# Reading an Interface: A Minibinder on a Bacterial IIB Protein

The surface addressed here poses a mixed problem. A loop rich in small and polar residues sits beside a patch of methionines, a tyrosine and an arginine, so a binder must cover greasy surface while giving the polar groups partners. The target is the IIB component of a cellobiose-specific PTS system from Bacilli, part of a relay that passes phosphate to incoming sugar. The binder is an 86-residue minibinder.

Both the structures and the verdicts on binding come from a structure prediction model; nothing here was measured in a laboratory.

Target sequence: MAEKTIMLVCNAGMSTSMLVTKMKEVAVADKKDYEIFAVSTSKVPEMVANKHIDAILLGPQVRYMASKVKDQAKGIPLEVINMTDYGTMNGKNVIAQAERLF

Starting binder: MKNLKIYIKNGYVYVELDGKVYGYNVRFADSKAEAFVQVILMAIADKMVEDGVYDKEKIVKAEKEIIKKYGNKEALKIFDEMVKEQ

Structure prediction before any mutation:
Amino acid sequence: MAEKTIMLVCNAGMSTSMLVTKMKEVAVADKKDYEIFAVSTSKVPEMVANKHIDAILLGPQVRYMASKVKDQAKGIPLEVINMTDYGTMNGKNVIAQAERLF
Amino acid sequence: MKNLKIYIKNGYVYVELDGKVYGYNVRFADSKAEAFVQVILMAIADKMVEDGVYDKEKIVKAEKEIIKKYGNKEALKIFDEMVKEQ
Repeated sequence: MAEKTIMLVCNAGMSTSMLVTKMKEVAVADKKDYEIFAVSTSKVPEMVANKHIDAILLGPQVRYMASKVKDQAKGIPLEVINMTDYGTMNGKNVIAQAERLF
Repeated sequence: MKNLKIYIKNGYVYVELDGKVYGYNVRFADSKAEAFVQVILMAIADKMVEDGVYDKEKIVKAEKEIIKKYGNKEALKIFDEMVKEQ
């Protein structure tokens, strides 16, 4: 059972998968037992209903949906991923952003 | 006056839009076309939310128009695939 669960909400394309991979590498290196995964915006209600999630990070490309996703998140803390950190795939900074939401 | 600038510098694709700068590292994309699409998606979504537009269809239309105008067939194919994943 993971210590914390971080759900990214964005396009499920290659770039999002690469960011998740970078974040997992940082979590392993820092000996953090985190579950980290990404879903499309259409999957948010299902994931919130069926899974304990400690933080939601919204991809900058779908920032326009932040209010809708926040409503679906039912009180789970949520932020839009820092655009520079997303563009540079800075897994360390994105992990730190999620940690501030715990 | 509002403008759009697109350039590649030091391995990044940059978009400057109305005083804001967005960037994407080409190393983390499969191609320059993908990096370009990623940065356009970021910039246009941010701009339209700033202007009070939250309609997905309007945002996708605006993104596609920019990619058609400044991009190529490869970029359009990548964009169409990414939109299907949303």

Each design below is made from the running best, the strongest predicted design up to that point.

## Strand 3 and the first helix

The first design carries Tyr24→Phe + Phe28→Tyr. On the binder's strand 3, Tyr24 hydrogen-bonds to target Ser15 and lies against Ser15, Tyr86, Gly87 and Met89. Phe28, in the loop that follows, covers target Met18, Lys22, Thr88 and Met89. Modeling suggested that, upon Tyr24→Phe + Phe28→Tyr, the binder gained affinity for the target, so both changes are carried forward. Phe24 keeps its packing but loses the hydrogen bond; Tyr28 keeps its packing and gains one to Lys22. With one bond lost and one gained, the contacts don't explain the gain or show which change matters.

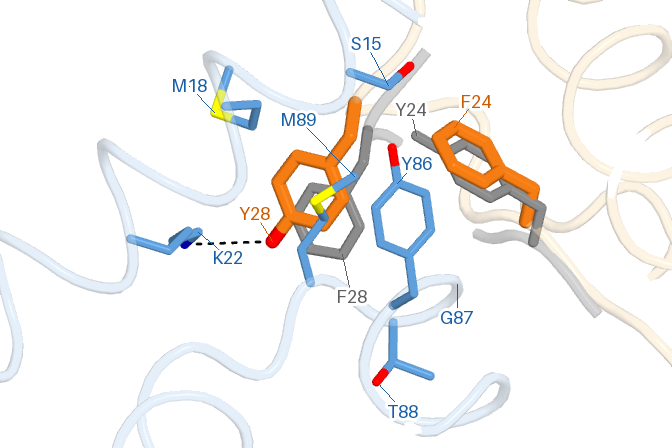
Tyr24→Phe + Phe28→Tyr near target Ser15, Lys22, Tyr86 and Met89, with old side chains in gray, new ones in orange and target residues in blue. These views use one predicted model apiece and draw its polar contacts as dashes; the text follows the consensus of the predictions, so the two can differ.

Next comes Glu34→Gln + Gln38→Glu, on helix 1. Glu34 hydrogen-bonds to target Ser15, and Gln38 to Ser15 and Gln61. Seemingly, the Glu34→Gln + Gln38→Glu variant's affinity for the target, compared with that of the running best, is higher, and both changes stay. Gln34 now only grazes Met14 and Ser15, while Glu38 hydrogen-bonds to Ser15, Gln61 and Tyr86. Binder Met42 loses its contact with Gln61. The extra polar partner at 38 may help, though the two changes are not separated.

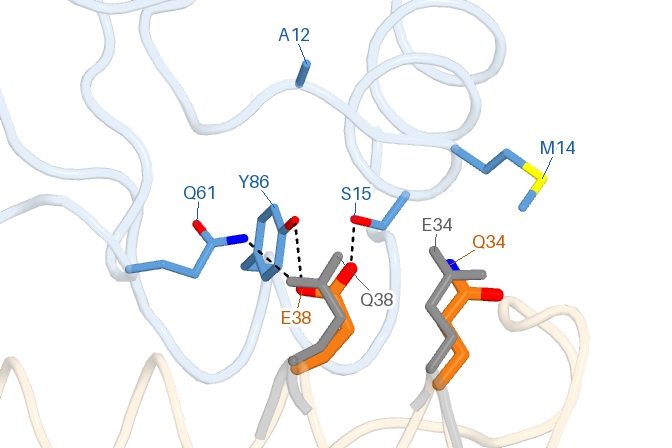
Glu34→Gln + Gln38→Glu beside target Ser15, Gln61 and Tyr86.

Gly23→Leu returns to strand 3, where Gly23 has only slight contact with target Gly87. Against the running best, Gly23→Leu likely wins on binding, and Leu23 is carried forward. It now rests firmly against Gly87, probably because a larger nonpolar side chain covers surface that glycine leaves open.

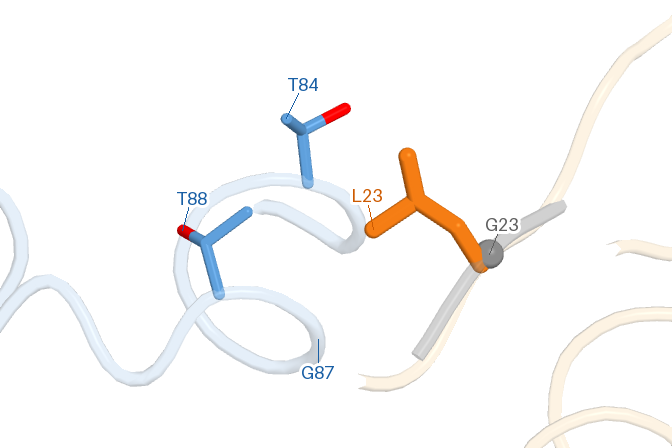
Gly23→Leu near target Thr84, Gly87 and Thr88.

Ala29→Asn + Met42→Arg pairs a loop residue with one on helix 1. Ala29 has no lasting contact with the target; Met42 lies against target Pro60 and Gln61. Introduced into the running best, Ala29→Asn + Met42→Arg is predicted to produce a large loss in binding to the target, and the running best stands. The model cannot place this variant reliably, so there are no new contacts to interpret. A charged arginine in methionine's nonpolar setting is a plausible cause, but Asn29 cannot be cleared.

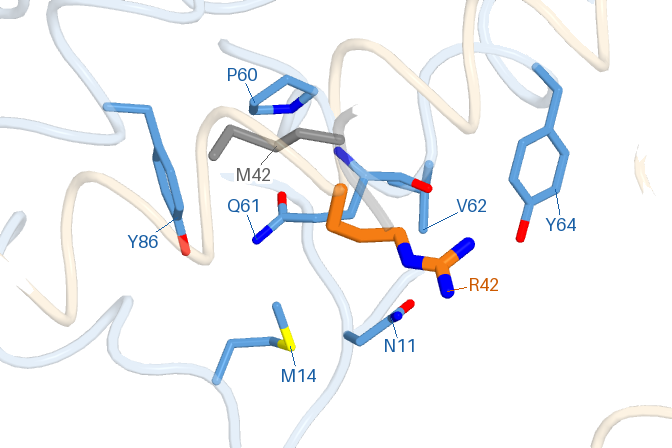
Met42→Arg, laid onto the earlier design's pose, near target Pro60, Gln61 and Tyr86.

In Val49→Asn, the residue changed sits further along helix 1, where Val49 packs against target Tyr64. Modeling suggested that, upon Val49→Asn, the binder retained its affinity for the target; the running best keeps Val49. Asn49 turns to Arg63 instead. Elsewhere, Glu38 regains its hydrogen bond to Tyr86, Met42 touches Tyr86, and binder Gln86 leaves Asn11. A polar side chain is reasonable company for arginine, which may offset the lost contact with Tyr64.

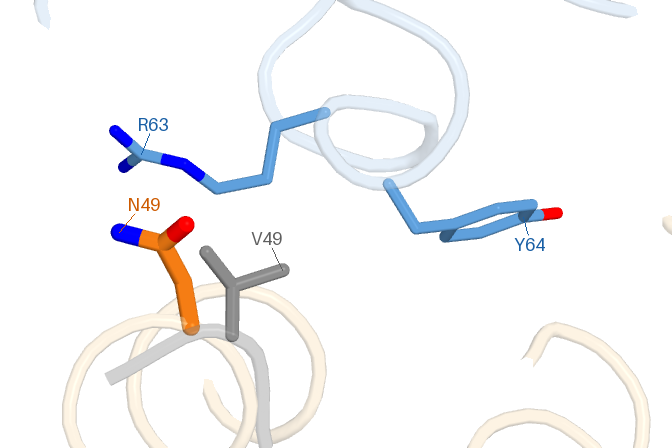
Val49→Asn beside target Arg63 and Tyr64.

## The strand face: positions 23 and 12

Leu23→Tyr revisits the strand 3 position where Leu23 covers target Gly87. Seemingly, the Leu23→Tyr variant's affinity for the target, compared with that of the running best, is the same, so Leu23 remains. Tyr23 settles against Thr84 and Thr88 instead, and Glu38 gains a hydrogen bond to Tyr86. Tyrosine's large ring can probably cover this surface about as well as leucine does.

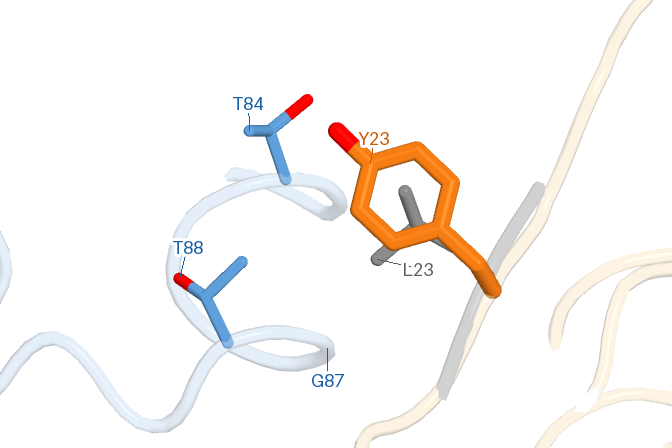
Leu23→Tyr near target Thr84, Gly87 and Thr88.

Leu23→Asp changes the same residue, and with it the same contact with Gly87. Against the running best, Leu23→Asp likely loses on binding, and by a wide margin; Leu23 remains. No dependable pose emerges. Aspartate is small and charged, so it likely cannot replace the nonpolar cover.

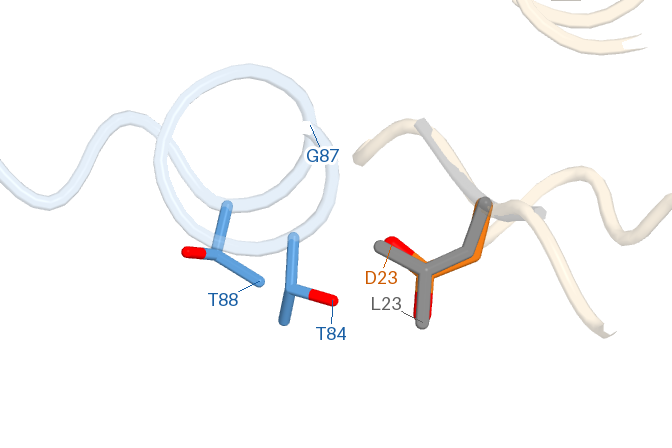
Leu23→Asp, laid onto the earlier design's pose, near target Thr84, Gly87 and Thr88.

Leu23→Arg + Glu38→Phe joins strand 3 to helix 1. Leu23 covers Gly87, and Glu38 hydrogen-bonds to Gln61. Introduced into the running best, Leu23→Arg + Glu38→Phe is predicted to produce a loss in binding to the target, and neither change is kept. Arg23 merely skims Thr84, Gly87 and Thr88, while Phe38 packs against Ser15. Phenylalanine's side chain cannot hydrogen-bond to Gln61 as glutamate does, which may contribute, but the pair leaves the shares unknown.

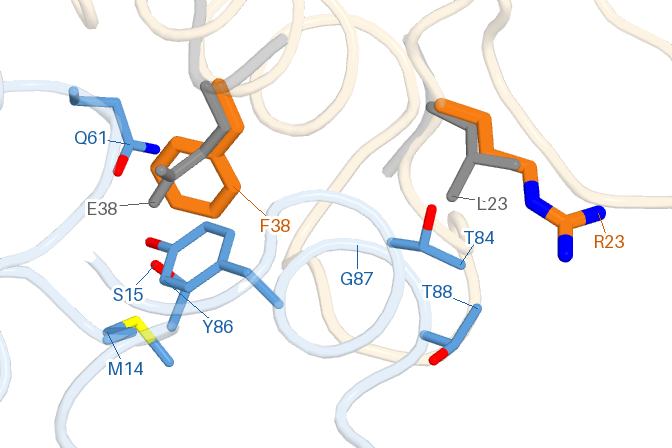
Leu23→Arg + Glu38→Phe near target Ser15, Gln61, Gly87 and Thr88.

Tyr12→Pro moves to strand 2, where Tyr12 packs against target Thr88. Modeling suggested that, upon Tyr12→Pro, the binder lost affinity for the target, so Tyr12 stays. Pro12 makes no lasting contact, although Val49 picks up Arg63. The loss of the aromatic ring over Thr88 is a likely reason.

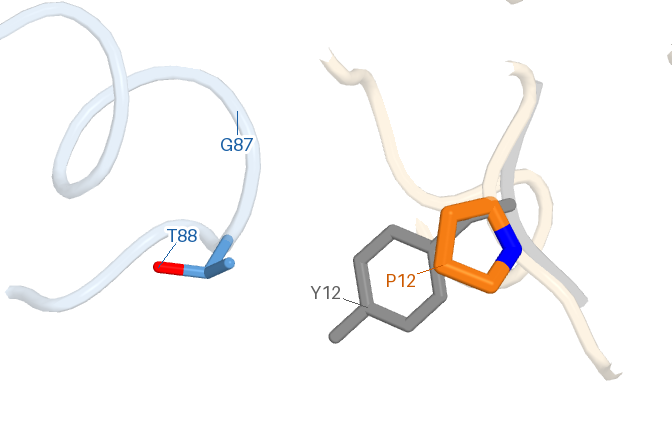
Tyr12→Pro near target Gly87 and Thr88.

## Around Tyr64 and the neighboring loop

Ala45→Tyr lies on helix 1, where small Ala45 rests against target Tyr64. Seemingly, the Ala45→Tyr variant's affinity for the target, compared with that of the running best, is much lower, and Ala45 stays. The model gives no trustworthy placement. Tyrosine is far bulkier than alanine, so crowding is a fair suspicion.

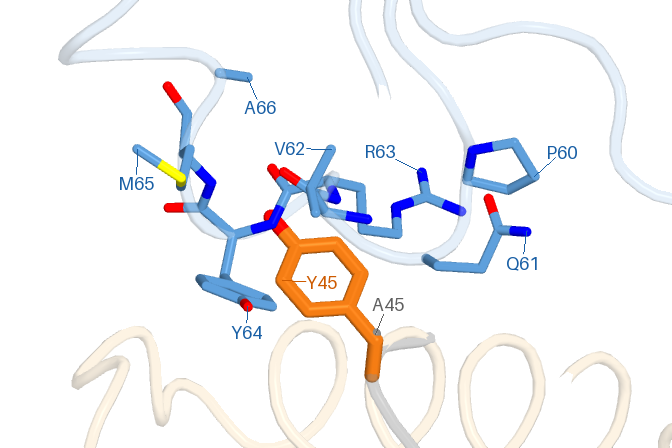
Ala45→Tyr, laid onto the earlier design's pose, near target Gln61, Arg63 and Tyr64.

Tyr54→Lys changes a loop residue that also packs against Tyr64. Against the running best, Tyr54→Lys likely ties on binding, and Tyr54 is retained. Lys54 has no steady partner on the target, and binder Gln86 loses Asn11. Other binder residues, including Ala45 and Val49, still cover Tyr64, which may make this contact dispensable.

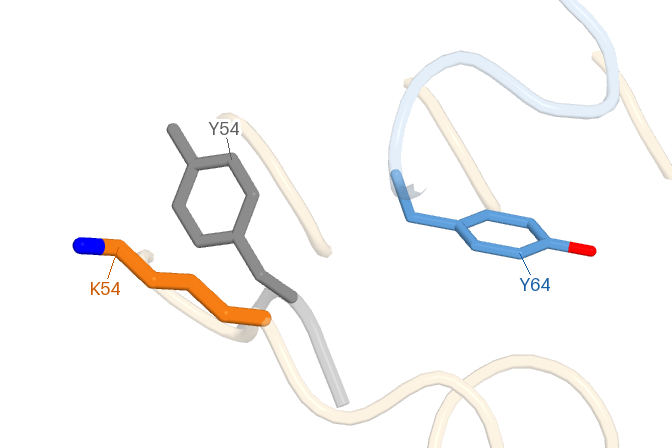
Tyr54→Lys beside target Tyr64.

Tyr22→His + Tyr28→Gly alters strand 3 and the loop after it. Tyr22 packs against target Met83; Tyr28 covers Met18, Lys22, Thr88 and Met89. Introduced into the running best, Tyr22→His + Tyr28→Gly is predicted to produce no net change in binding to the target, and both tyrosines remain. His22 keeps Met83, but Gly28 only brushes Ser15, Met18 and Met89. Met42 gains Tyr86, Leu23 loses Gly87, and Gln86 loses Asn11. So much lost contact would suggest a weaker design; the contacts don't explain the tie.

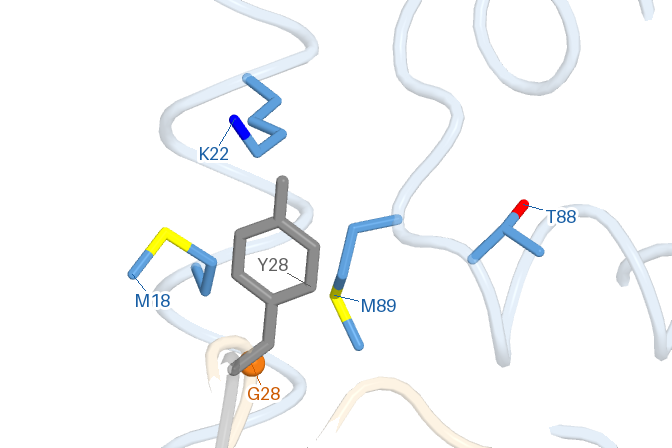
Tyr28→Gly near target Met18, Lys22, Thr88 and Met89.

## Position 38 on helix 1

Glu38→Ser shortens the residue that hydrogen-bonds to target Gln61. Modeling suggested that, upon Glu38→Ser, the binder lost affinity for the target, and lost a great deal; Glu38 stays. The binder sits differently on the target, Ser38 has only faint contact with Ser15, and Leu23 comes away from Gly87. Serine is probably too short to replace glutamate's polar reach.

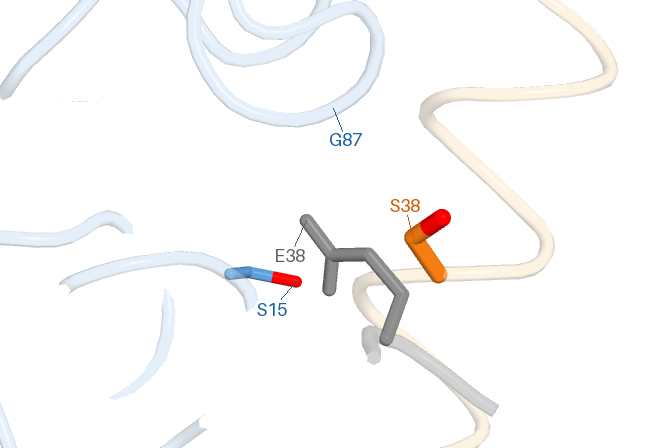
Glu38→Ser, with the old binder laid onto the new pose, near target Ser15 and Gly87.

Tyr12→Phe + Glu38→Gln changes strand 2 and helix 1 together. Tyr12 packs against Thr88, and Glu38 hydrogen-bonds to Gln61. Seemingly, the Tyr12→Phe + Glu38→Gln variant's affinity for the target, compared with that of the running best, is the same, so neither change is adopted. Phe12 still covers Thr88 and Gln38 still bonds to Gln61. Both replacements preserve the main chemistry, an aromatic ring and a long polar side chain, which fits the tie.

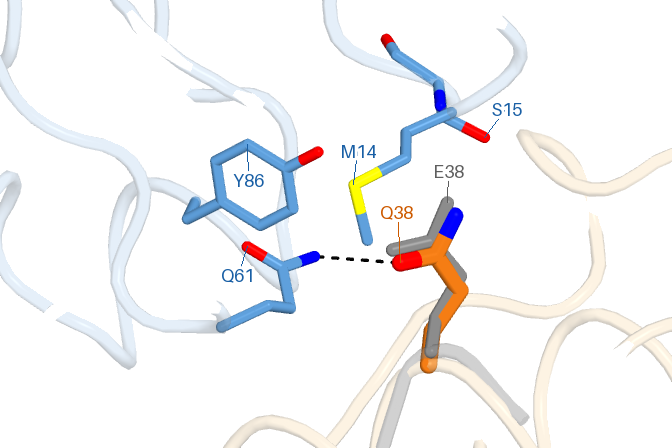
Glu38→Gln near target Met14, Ser15, Gln61 and Tyr86.

## Helix 3 and the polar loop

Ala45→Leu + Glu85→Ile spans helices 1 and 3. Ala45 touches Tyr64; Glu85 rests against target Ala12. Against the running best, Ala45→Leu + Glu85→Ile likely loses on binding, heavily, and both original residues stay. Leu45 reaches Gln61, Arg63 and Tyr64, Ile85 moves to Asn11, and Val49 loses Tyr64. Leu45 touches more yet the design fares worse, so the contacts alone don't account for the result.

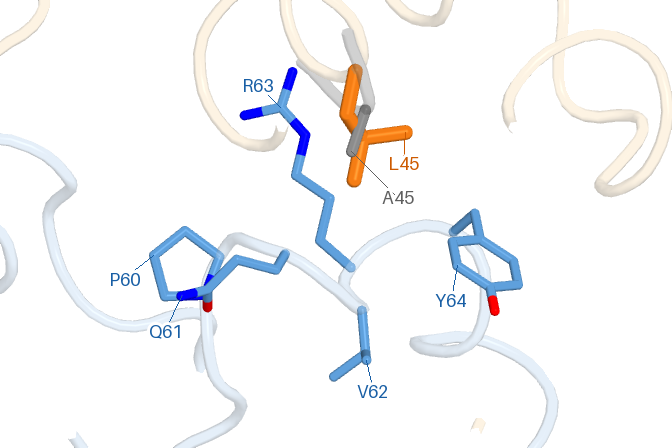
Ala45→Leu near target Gln61, Arg63 and Tyr64.

Met82→Phe sits on helix 3, where Met82 packs against target Met14. Introduced into the running best, Met82→Phe is predicted to produce a gain in binding to the target, and Phe82 is carried forward. It covers Asn11, Met14, Gln61 and Val62, and its backbone hydrogen-bonds to Asn11. Gln34 now bonds to Ser15, Glu38 bonds to and packs against Tyr86, and Gln86 loses Asn11. The broad aromatic ring probably helps by covering more of the loop.

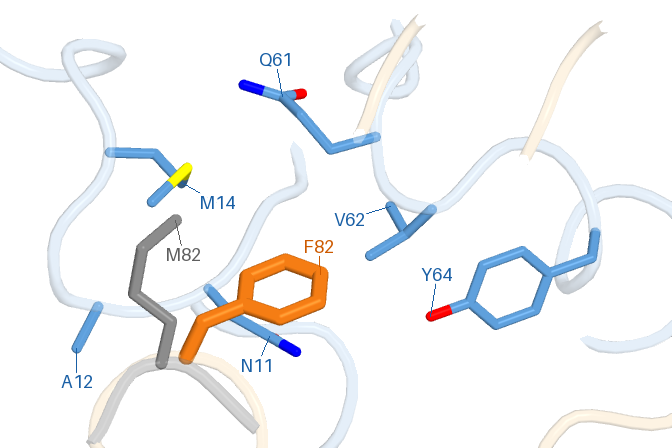
Met82→Phe near target Asn11, Met14, Gln61 and Val62.

Leu41→Tyr + Glu85→Ala again joins helices 1 and 3. Leu41 packs against Met14 and Gln61. Glu85 lies against Asn11 and Ala12, and its side chain hydrogen-bonds to the backbone of Ala12. Modeling suggested that, upon Leu41→Tyr + Glu85→Ala, the binder lost affinity for the target by a large margin; neither change is kept. Tyr41 bonds to Asn11 and keeps Gln61 but leaves Met14, and Ala85 touches only Ala12. Contacts from Glu38 to Tyr86, Ala45 to Tyr64 and Phe82 to Val62 also vanish. Alanine cannot make glutamate's side-chain hydrogen bond, a possible factor, though Tyr41 may matter as much.

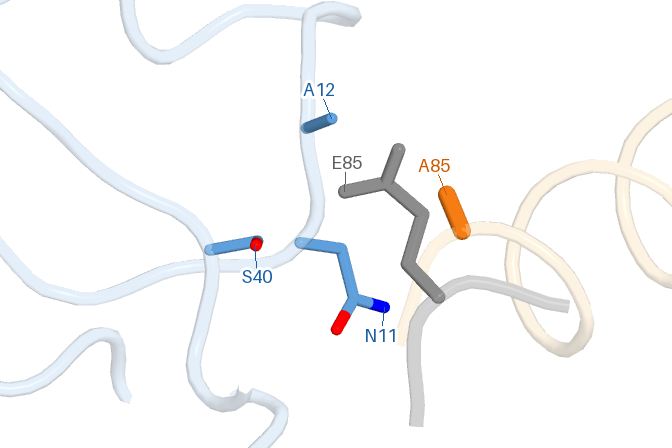
Glu85→Ala near target Asn11, Ala12 and Ser40.

## Back to the loop and helix 1

Tyr28→Met + Glu38→Leu touches two busy positions. Tyr28 covers Met18, Lys22, Thr88 and Met89. Glu38 packs against Met14 and Tyr86 and hydrogen-bonds to Ser15, Gln61 and Tyr86. Seemingly, the Tyr28→Met + Glu38→Leu variant's affinity for the target, compared with that of the running best, is far lower, and both residues stay. The model offers no reliable pose. Leucine's side chain cannot form hydrogen bonds, so the change at 38 is a likely contributor, though not an isolated one.

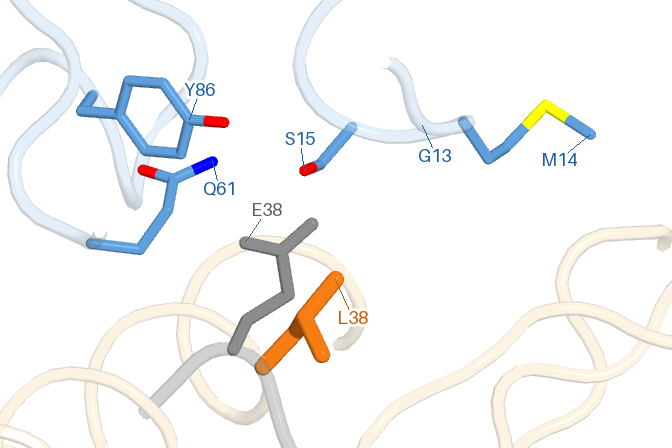
Glu38→Leu near target Met14, Ser15, Gln61 and Tyr86.

Met42→Thr + Ala45→Thr changes two neighbors on helix 1. Met42 packs against Pro60, Met83 and Tyr86, and Ala45 against Arg63 and Tyr64. Against the running best, Met42→Thr + Ala45→Thr likely loses on binding, so Met42 and Ala45 remain. Thr42 loses Tyr86 and Thr45 loses Tyr64, while Val49 gains Arg63. Threonine is shorter and more polar than methionine, which may weaken the nonpolar cover, but the two effects cannot be separated.

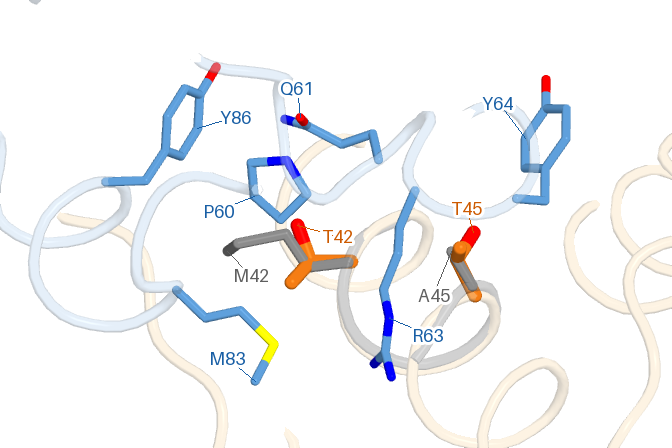
Met42→Thr + Ala45→Thr near target Pro60, Arg63, Tyr64, Met83 and Tyr86.

## The best design and what the site wants

The overall best is the design completed by Met82→Phe. It also carries Leu23, Phe24, Tyr28, Gln34 and Glu38, and its predicted gain over the starting binder is large.

Best binder: MKNLKIYIKNGYVYVELDGKVYLFNVRYADSKAQAFVEVILMAIADKMVEDGVYDKEKIVKAEKEIIKKYGNKEALKIFDEFVKEQ

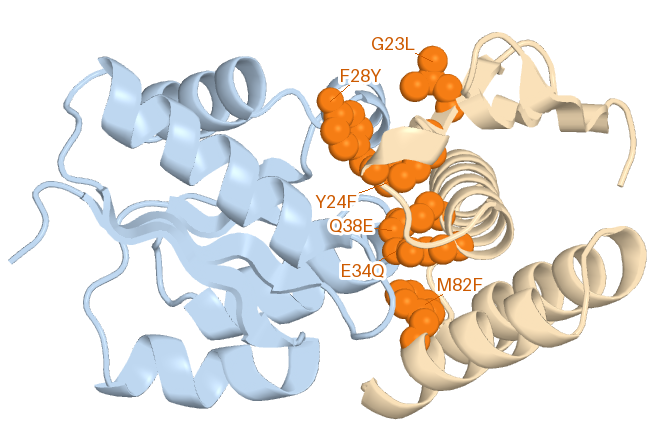
The whole final complex, with the target in pale blue, the binder in pale orange and the side chains that differ from the start as orange spheres.

The predictions favor a binder that matches each part of this site with its own chemistry. At position 23, facing Gly87 and the nearby threonines, they favor a sizeable, largely nonpolar side chain: leucine and tyrosine do equally well, aspartate does badly, and arginine is doubtful because it was tried only alongside another change. Position 12 wants an aromatic ring over Thr88, and proline is best avoided.

Position 38 wants a long side chain that can hydrogen-bond near Ser15 and Gln61. Glutamate serves, and glutamine appears to; serine fares badly, and the designs with phenylalanine or leucine there also lose. Position 82 favors phenylalanine over methionine against the Asn11 to Met14 loop and Val62.

Other lessons are less certain. Position 42 seems to want methionine against Pro60, Met83 and Tyr86, since both designs that replace it lose, but each carries a second change. Position 45 seems to want something small: tyrosine alone is costly, and leucine and threonine lose in company. Keeping Leu41 and Glu85 is prudent, though neither was tested alone. Positions 49 and 54 tolerate the single polar replacements tried. Position 28 is unclear, because glycine there ties in one pair while methionine loses in another.

Some contacts were never tested by a change: Asp46 forms a salt bridge with Arg63, Asn25 pairs through its backbone with Gly87, and Lys56 and Ile59 cover Tyr64. Keeping them is the cautious choice. Above all, avoid placing charge where the binder needs nonpolar cover, bulk where alanine meets Tyr64, or a short or nonpolar side chain where Ser15 and Gln61 need a polar partner.